Interviewer: The target is a DUF305 domain-containing protein from Micromonospora: MIGGLDRVFLHAMTAHQERTLAIVRVAPQRIRQPGLRTLVAAVEATETDEVAQAREWLRAAGPDPGGHRHEHPDPSGAPDPVSRLRDTPAAGYDAVLVAVLVAQQRQAAELARAHLALAASPAVRDLARRIDESRTAQIRLLSALPVARVAP

The starting binder is a nanobody: QVQLQESGGGLVQAGGSLRLSCAASGRTFRIFRMGWFRQAPGKEREFVAAIIWGVGETNYADSVKGRFTISRDNAKNTVYLQMNSLKPEDTAVYYCAAARNFRSRDYYDYWGQGTQVTVSS

Backbone model:
Amino acid sequence: MIGGLDRVFLHAMTAHQERTLAIVRVAPQRIRQPGLRTLVAAVEATETDEVAQAREWLRAAGPDPGGHRHEHPDPSGAPDPVSRLRDTPAAGYDAVLVAVLVAQQRQAAELARAHLALAASPAVRDLARRIDESRTAQIRLLSALPVARVAP
Amino acid sequence: QVQLQESGGGLVQAGGSLRLSCAASGRTFRIFRMGWFRQAPGKEREFVAAIIWGVGETNYADSVKGRFTISRDNAKNTVYLQMNSLKPEDTAVYYCAAARNFRSRDYYDYWGQGTQVTVSS
């Protein structure tokens, strides 16, 4: 049984994951490094599965209770990562993609970590823990790529 | 979408060596991690080793660290497990596995049928 804070978390996390998915669905065409291509594909698979699970839990729990509506907030005033990648020359593409993904995954890990102490559902807590762990691993692997070491 | 086929199992004397192979076919570009597991008679399946596709990072169970080496051949879509200094307690069916996502080292989407390794005293 998911609680009210679990619903807020699932909505916020899926909104964040859909933004990450928008990036990783357009990025692979231009990736030059095979290691980065592998990691990006794994990010896509991971977040696709997580969104599907979260949406199933939200559907099974029924409509949100009154008094507080869960909305997908508009993107912040930060630069659009997809546009930034599109405008990046071929020579710098992999480095910019790593920077964009590290930022995305850091945000996801922080959101998940914040929910660990608040989760009511053991299943949602397990998802949050797994997101924190997987994003932390992704940041480490992305940051270890040769293109990441030469970028600031 | 991915099929895995193990080979290279057999009977070997304690202290000997054996190399297992796992050939992947199908949509192998989706593979993120490949691993080896083993199951001895009457025991639960246990993790042996894993390698992250593309980046080459490896991880090993403590019981095999220093004796076993996981590696891959990108051109052949094949992962190897080199097993040295074999002991009777390494006797098991060895399974190859592949994962397409970041979950845990024990989560894998695809599994092979297994190959028997028997280490005699």

Where do they meet?

Designer: Mostly on target helices, where a largely nonpolar patch around Leu39, Ala42, Thr46 and Leu141 is bordered by charged Glu44, Asp49, Arg130 and Arg140. All three binder loops, CDR1 to CDR3, take part. Numbering is sequential along each chain, not by an antibody scheme. Every structure and outcome here is computed, not measured.

Interviewer: Binder Gly54, in CDR2, grazes target Gly35 and Thr38. Is binding enhanced by swapping glycine 54 to leucine?

Designer: No, it is predicted to diminish, so the start remains the running best. The design has no reliable placement. Leucine may crowd the helix, or the loop may need glycine's flexibility.

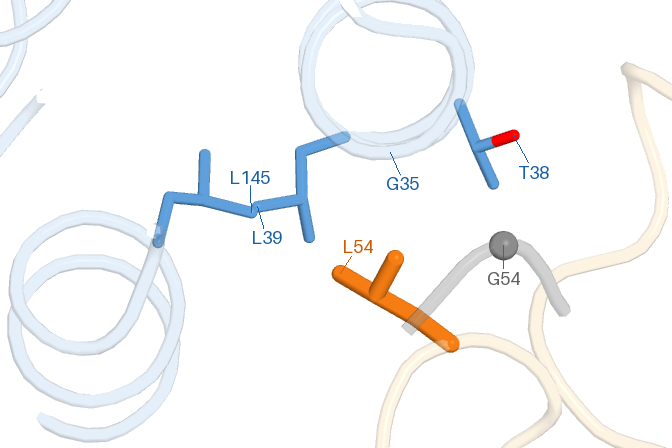
Glycine 54 to leucine near target Gly35, Thr38 and Leu39, with the old side chain gray, the new one orange and target residues blue. Only one of the repeated predictions is pictured each time, with dashes for its possible hydrogen bonds; the text goes by what most predictions agree on, which may be fewer bonds.

Interviewer: Binder Glu57, in CDR2, forms a salt bridge with target Arg140. Would glutamate 57 to leucine bind weaker than the running best, or stronger?

Designer: Weaker, the prediction says. Leucine only brushes target Leu141, which probably cannot repay the lost charge pairing.

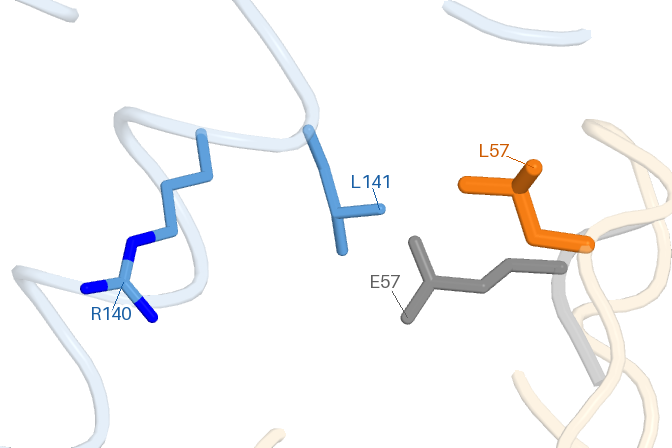
Glutamate 57 to leucine beside target Arg140 and Leu141.

Interviewer: In CDR1, Ile31 grazes target Thr38 and Phe32 rests on Ala42. CDR3's Phe102 lies against target Ala42, Thr46, Gln138 and Leu141, with a backbone hydrogen bond to Thr46. If we introduce isoleucine 31 to asparagine, phenylalanine 32 to alanine, phenylalanine 102 to methionine and the bridging glutamate 57 to aspartate, should we expect improvement?

Designer: No, expect a steep decline, with no dependable pose. Losing aromatic packing may matter, but no single swap can be blamed.

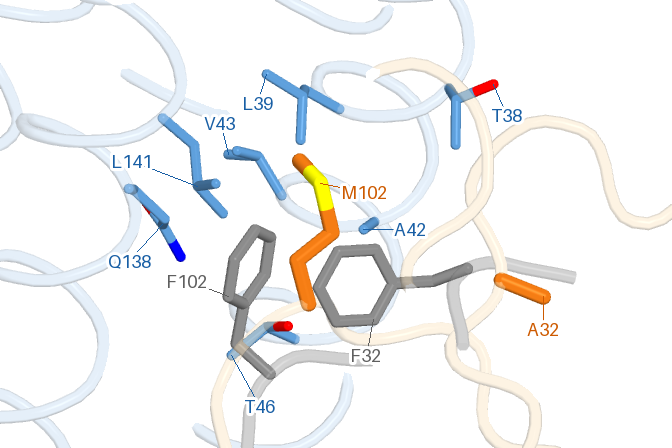
Phenylalanine 102 to methionine and phenylalanine 32 to alanine, overlaid on the earlier pose near target Ala42, Thr46 and Leu141.

Interviewer: Any binding penalty from phenylalanine 102 to lysine alone, where the ring sits between target Ala42 and Leu141?

Designer: Yes, a large predicted penalty, and the placement becomes uncertain. A charged, flexible chain probably suits this nonpolar spot poorly, since burying a charge strips away its water.

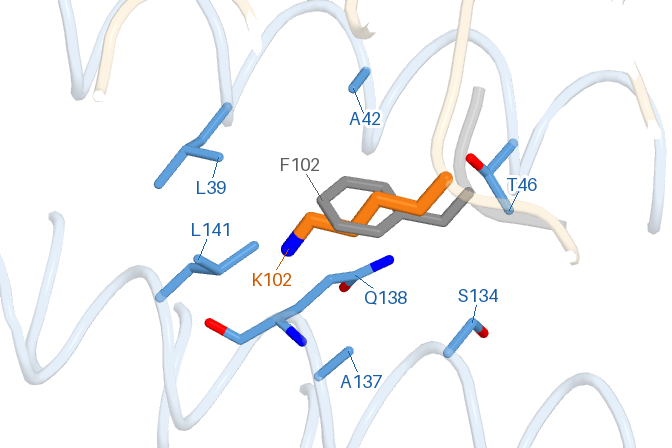
Phenylalanine 102 to lysine, overlaid on the earlier pose near target Ala42, Thr46, Gln138 and Leu141.

Interviewer: Binder Ile31 only skims target Thr38. Does binding survive isoleucine 31 to glycine intact?

Designer: No, predicted binding weakens sharply, and no clear pose emerges. That faint contact doesn't explain it; perhaps glycine loosens CDR1.

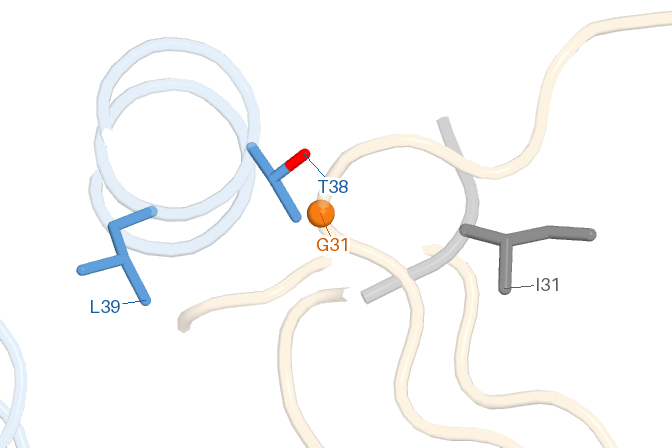
Isoleucine 31 to glycine, overlaid on the earlier pose near target Thr38 and Leu39.

Interviewer: Back to the binder's salt bridge with target Arg140. Is binding enhanced by glutamate 57 to methionine?

Designer: No, modelled binding is diminished. Methionine settles against target Leu141, yet even this fuller nonpolar contact seems a poor trade for the charge.

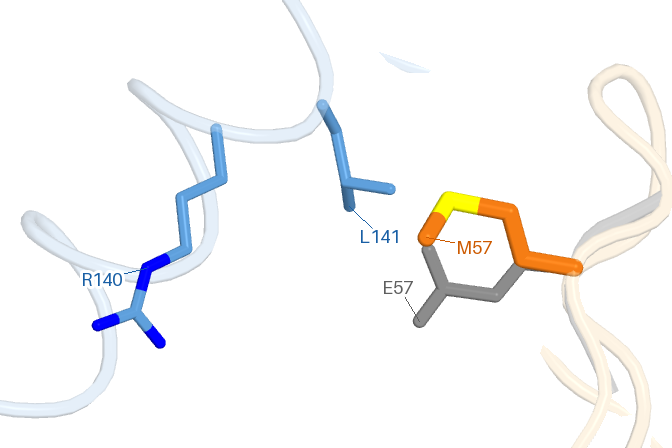
Glutamate 57 to methionine beside target Arg140 and Leu141.

Interviewer: Would isoleucine 31 to alanine, at that light contact with target Thr38, bind weaker than the running best, or stronger?

Designer: Weaker, by prediction, though alanine still grazes Thr38. It costs less than glycine, suggesting that side-chain bulk here supports the loop's shape.

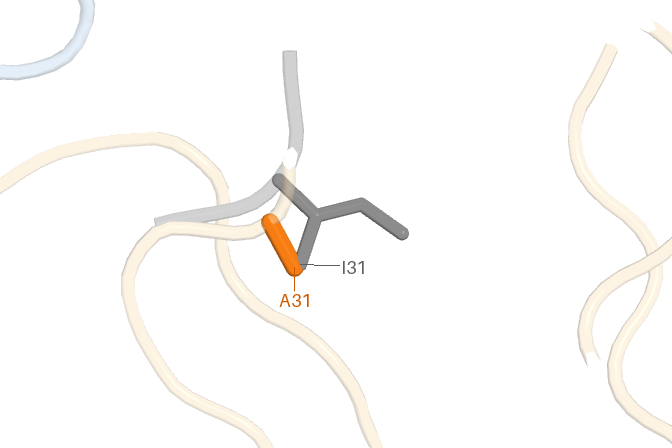
Isoleucine 31 to alanine, with no target residue close enough to draw.

Interviewer: In CDR3, Arg100 forms a salt bridge with target Asp49, while Arg103 sits near the like-charged target Arg130. Take arginine 100 to asparagine and arginine 103 to phenylalanine, plus glycine 54 to histidine by target Gly35 and phenylalanine 102 to isoleucine on the nonpolar patch. Should we expect improvement?

Designer: No, expect a large decline, without a trustworthy pose. Any relief of repulsion is apparently outweighed, perhaps by losing the bridge and the original ring.

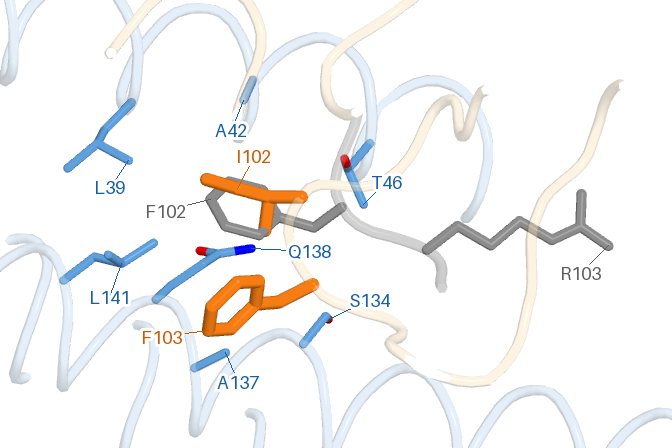
Phenylalanine 102 to isoleucine and arginine 103 to phenylalanine near target Ala42, Thr46, Ser134 and Leu141.

Interviewer: Binder Trp53, in CDR2, just reaches target Thr38. Any binding penalty from tryptophan 53 to valine?

Designer: None; it's a predicted bonus, and this design becomes the running best. Valine touches Thr38 just as lightly, so contacts don't explain the gain. A compact side chain may fit the loop more easily.

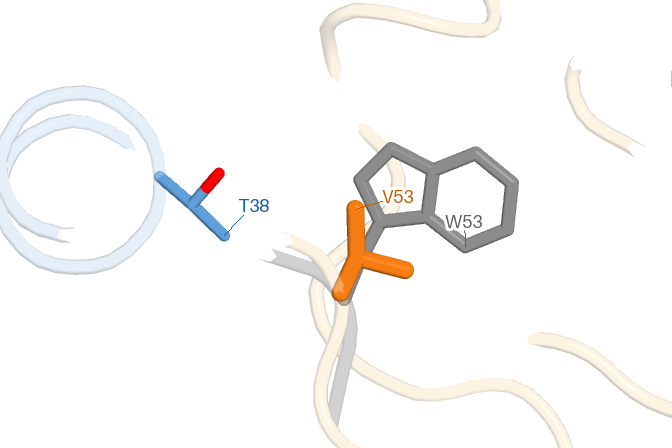
Tryptophan 53 to valine beside target Thr38.

Interviewer: Binder Ile52, in CDR2, leans on target Leu141, while Gly54, Glu57 and Phe102 have their earlier contacts. Is binding enhanced by combining isoleucine 52 to lysine, glycine 54 to aspartate, glutamate 57 to proline and phenylalanine 102 to asparagine?

Designer: No, it is predicted to be greatly diminished, with the pose unresolved. Polar groups facing the nonpolar patch and the missing salt bridge could both contribute.

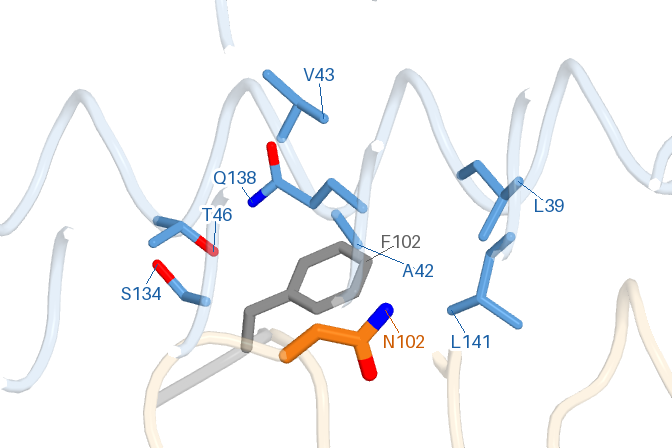
Phenylalanine 102 to asparagine, overlaid on the earlier pose near target Ala42, Thr46 and Leu141.

Interviewer: Binder Val55, in CDR2, rests against target Gly35 and Leu39, and CDR3 still faces Asp49, the nonpolar patch and Arg130. Does binding survive valine 55 to methionine, arginine 100 to isoleucine, phenylalanine 102 to tyrosine and arginine 103 to tyrosine intact?

Designer: No, computed binding weakens severely, and the placement is unreliable. Keeping a ring at 102 isn't enough in this combination; tyrosine's hydroxyl or the lost Asp49 bridge might be responsible.

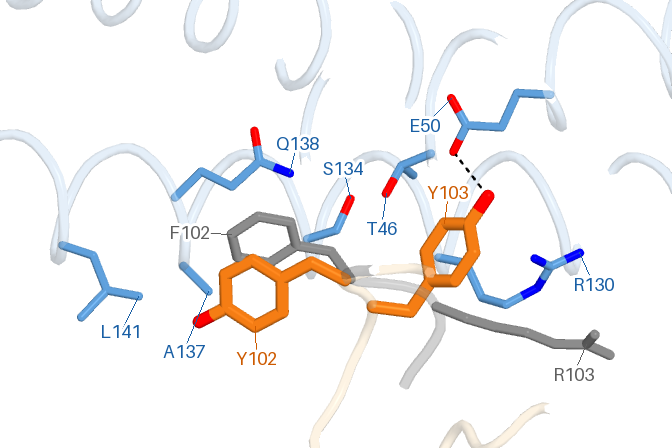
Phenylalanine 102 to tyrosine and arginine 103 to tyrosine near target Thr46, Arg130 and Gln138.

Interviewer: Binder Ile31, Phe32 and Ile52 meet target Thr38, Ala42 and Leu141 respectively, and Phe102 shares the latter two. Would isoleucine 31 to aspartate, phenylalanine 32 to asparagine, isoleucine 52 to tyrosine and phenylalanine 102 to leucine together bind weaker than the running best, or stronger?

Designer: Far weaker, as modelled, with no convincing pose. Reshaping so much nonpolar surface plausibly spoils the fit.

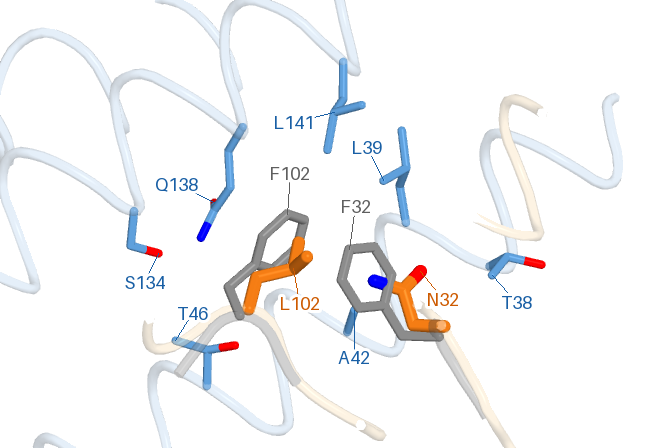
Phenylalanine 102 to leucine and phenylalanine 32 to asparagine near target Leu39, Ala42 and Leu141.

Interviewer: Binder Asn101, in CDR3, sits against target Ala45 and Thr46 and hydrogen-bonds to Asp49. If we introduce asparagine 101 to threonine, should we expect improvement?

Designer: Yes, improvement is expected, and Thr101 joins Val53 in the running best. The packing stays while the hydrogen bond goes. Contacts alone don't explain the gain, though branched threonine may steady the loop.

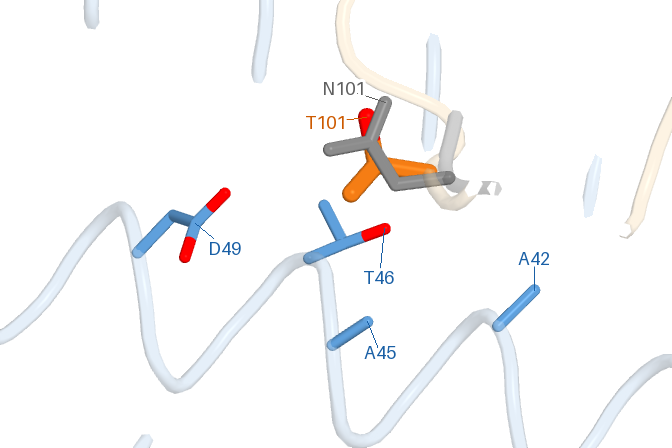
Asparagine 101 to threonine near target Ala45, Thr46 and Asp49.

Interviewer: Binder Ile52, Val53, Glu57 and Thr101 meet target Leu141, Thr38, Arg140 and Ala45 respectively. Any binding penalty from isoleucine 52 to tryptophan, valine 53 to asparagine, glutamate 57 to leucine and threonine 101 to histidine?

Designer: Yes, a heavy predicted penalty, and no settled placement. Leu57 is already unfavorable alone in the starting design, and the new rings may add crowding.

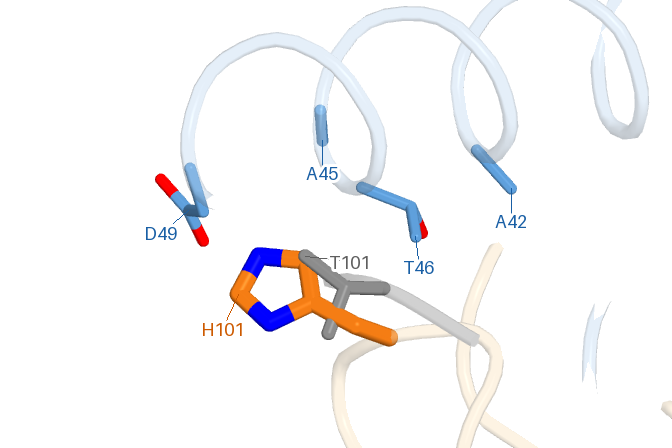
Threonine 101 to histidine near target Ala45, Thr46 and Asp49.

Interviewer: The running best still pairs Glu57 with target Arg140. Is binding enhanced by glutamate 57 to leucine alone in this background?

Designer: No, predicted binding is greatly diminished. Leucine again only skims target Leu141, which supports the inference that the salt bridge matters.

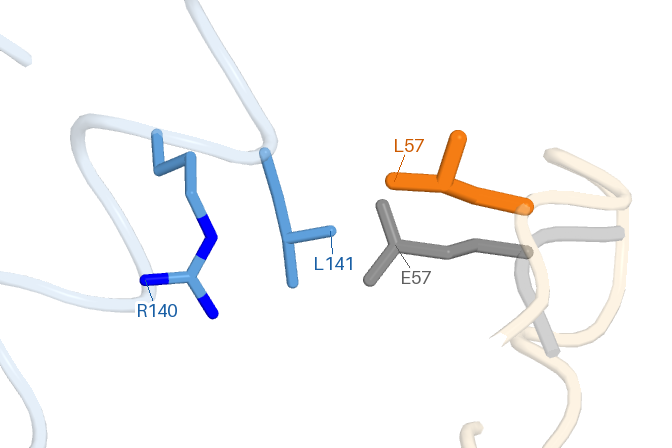
Glutamate 57 to leucine beside target Arg140 and Leu141.

Interviewer: Binder Phe32 now lies against target Leu39 and Ala42, while Phe29 in CDR1, Thr58 in CDR2 and Asp106 in CDR3 make no lasting target contact. Does binding survive phenylalanine 29 to serine, phenylalanine 32 to leucine, threonine 58 to isoleucine and aspartate 106 to threonine intact?

Designer: Yes, and it is predicted to improve, so all four are carried forward. Leu32 keeps the Ala42 contact. Elsewhere, binder Arg30 gains a salt bridge with target Glu44, and binder Glu57 now presses against target Leu141. The loops may settle differently, but no individual swap can take the credit.

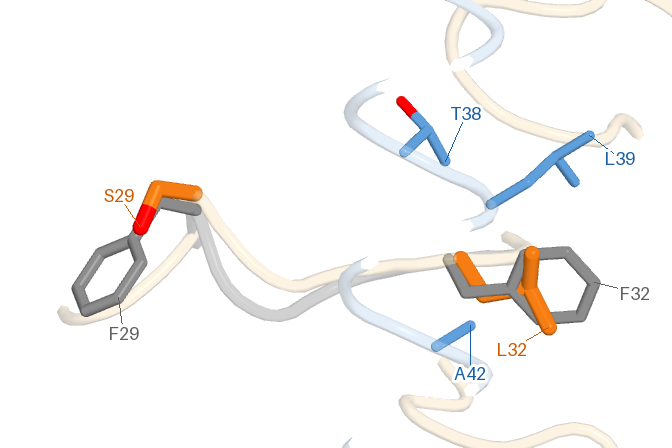
Phenylalanine 32 to leucine and phenylalanine 29 to serine, with target Thr38, Leu39 and Ala42.

Interviewer: Which design is best overall?

Designer: That one, with Ser29, Leu32, Val53, Ile58, Thr101 and Thr106. Its interface is confidently modelled, and it is predicted to bind far better than the start: QVQLQESGGGLVQAGGSLRLSCAASGRTSRILRMGWFRQAPGKEREFVAAIIVGVGEINYADSVKGRFTISRDNAKNTVYLQMNSLKPEDTAVYYCAAARTFRSRTYYDYWGQGTQVTVSS

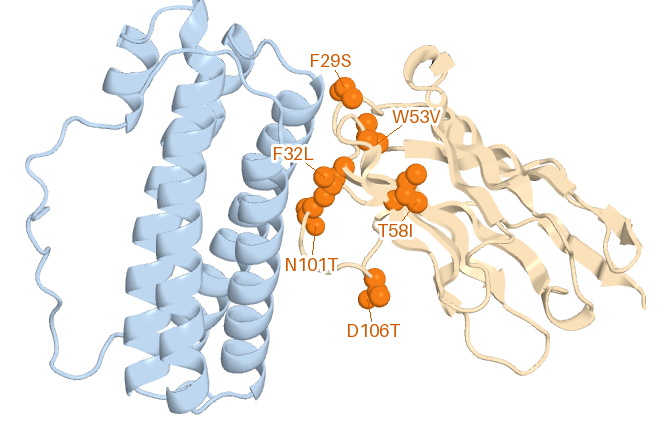
The whole final complex, target pale blue and binder pale orange, with side chains that differ from the start as orange spheres.

Interviewer: What does this target want from a binder?

Designer: The predictions favor a nonpolar center with matched charges around it. Binder Phe102 lies against target Ala42, Gln138 and Leu141, with a backbone hydrogen bond to Thr46. Modest side chains surround it: binder Leu32 on target Ala42, Ile52 on Leu141, Val55 on Gly35 and Leu39, and Thr101 on Ala45 and Thr46. Binder Val53 ends up against target Thr38, with a backbone hydrogen bond too.

At the rim, binder Arg30, Glu57 and Arg100 pair with target Glu44, Arg140 and Asp49, though only the Glu57 bridge is probed by single swaps. Binder Arg103 and Arg105 remain near target arginines, and whether removing that repulsion helps is unresolved.

The predictions disfavor lysine at 102, nonpolar replacements for Glu57, leucine at 54 and trimming Ile31. Every design that replaces Phe102 fares far worse, although most carry other swaps as well, so keeping that ring is the safer choice.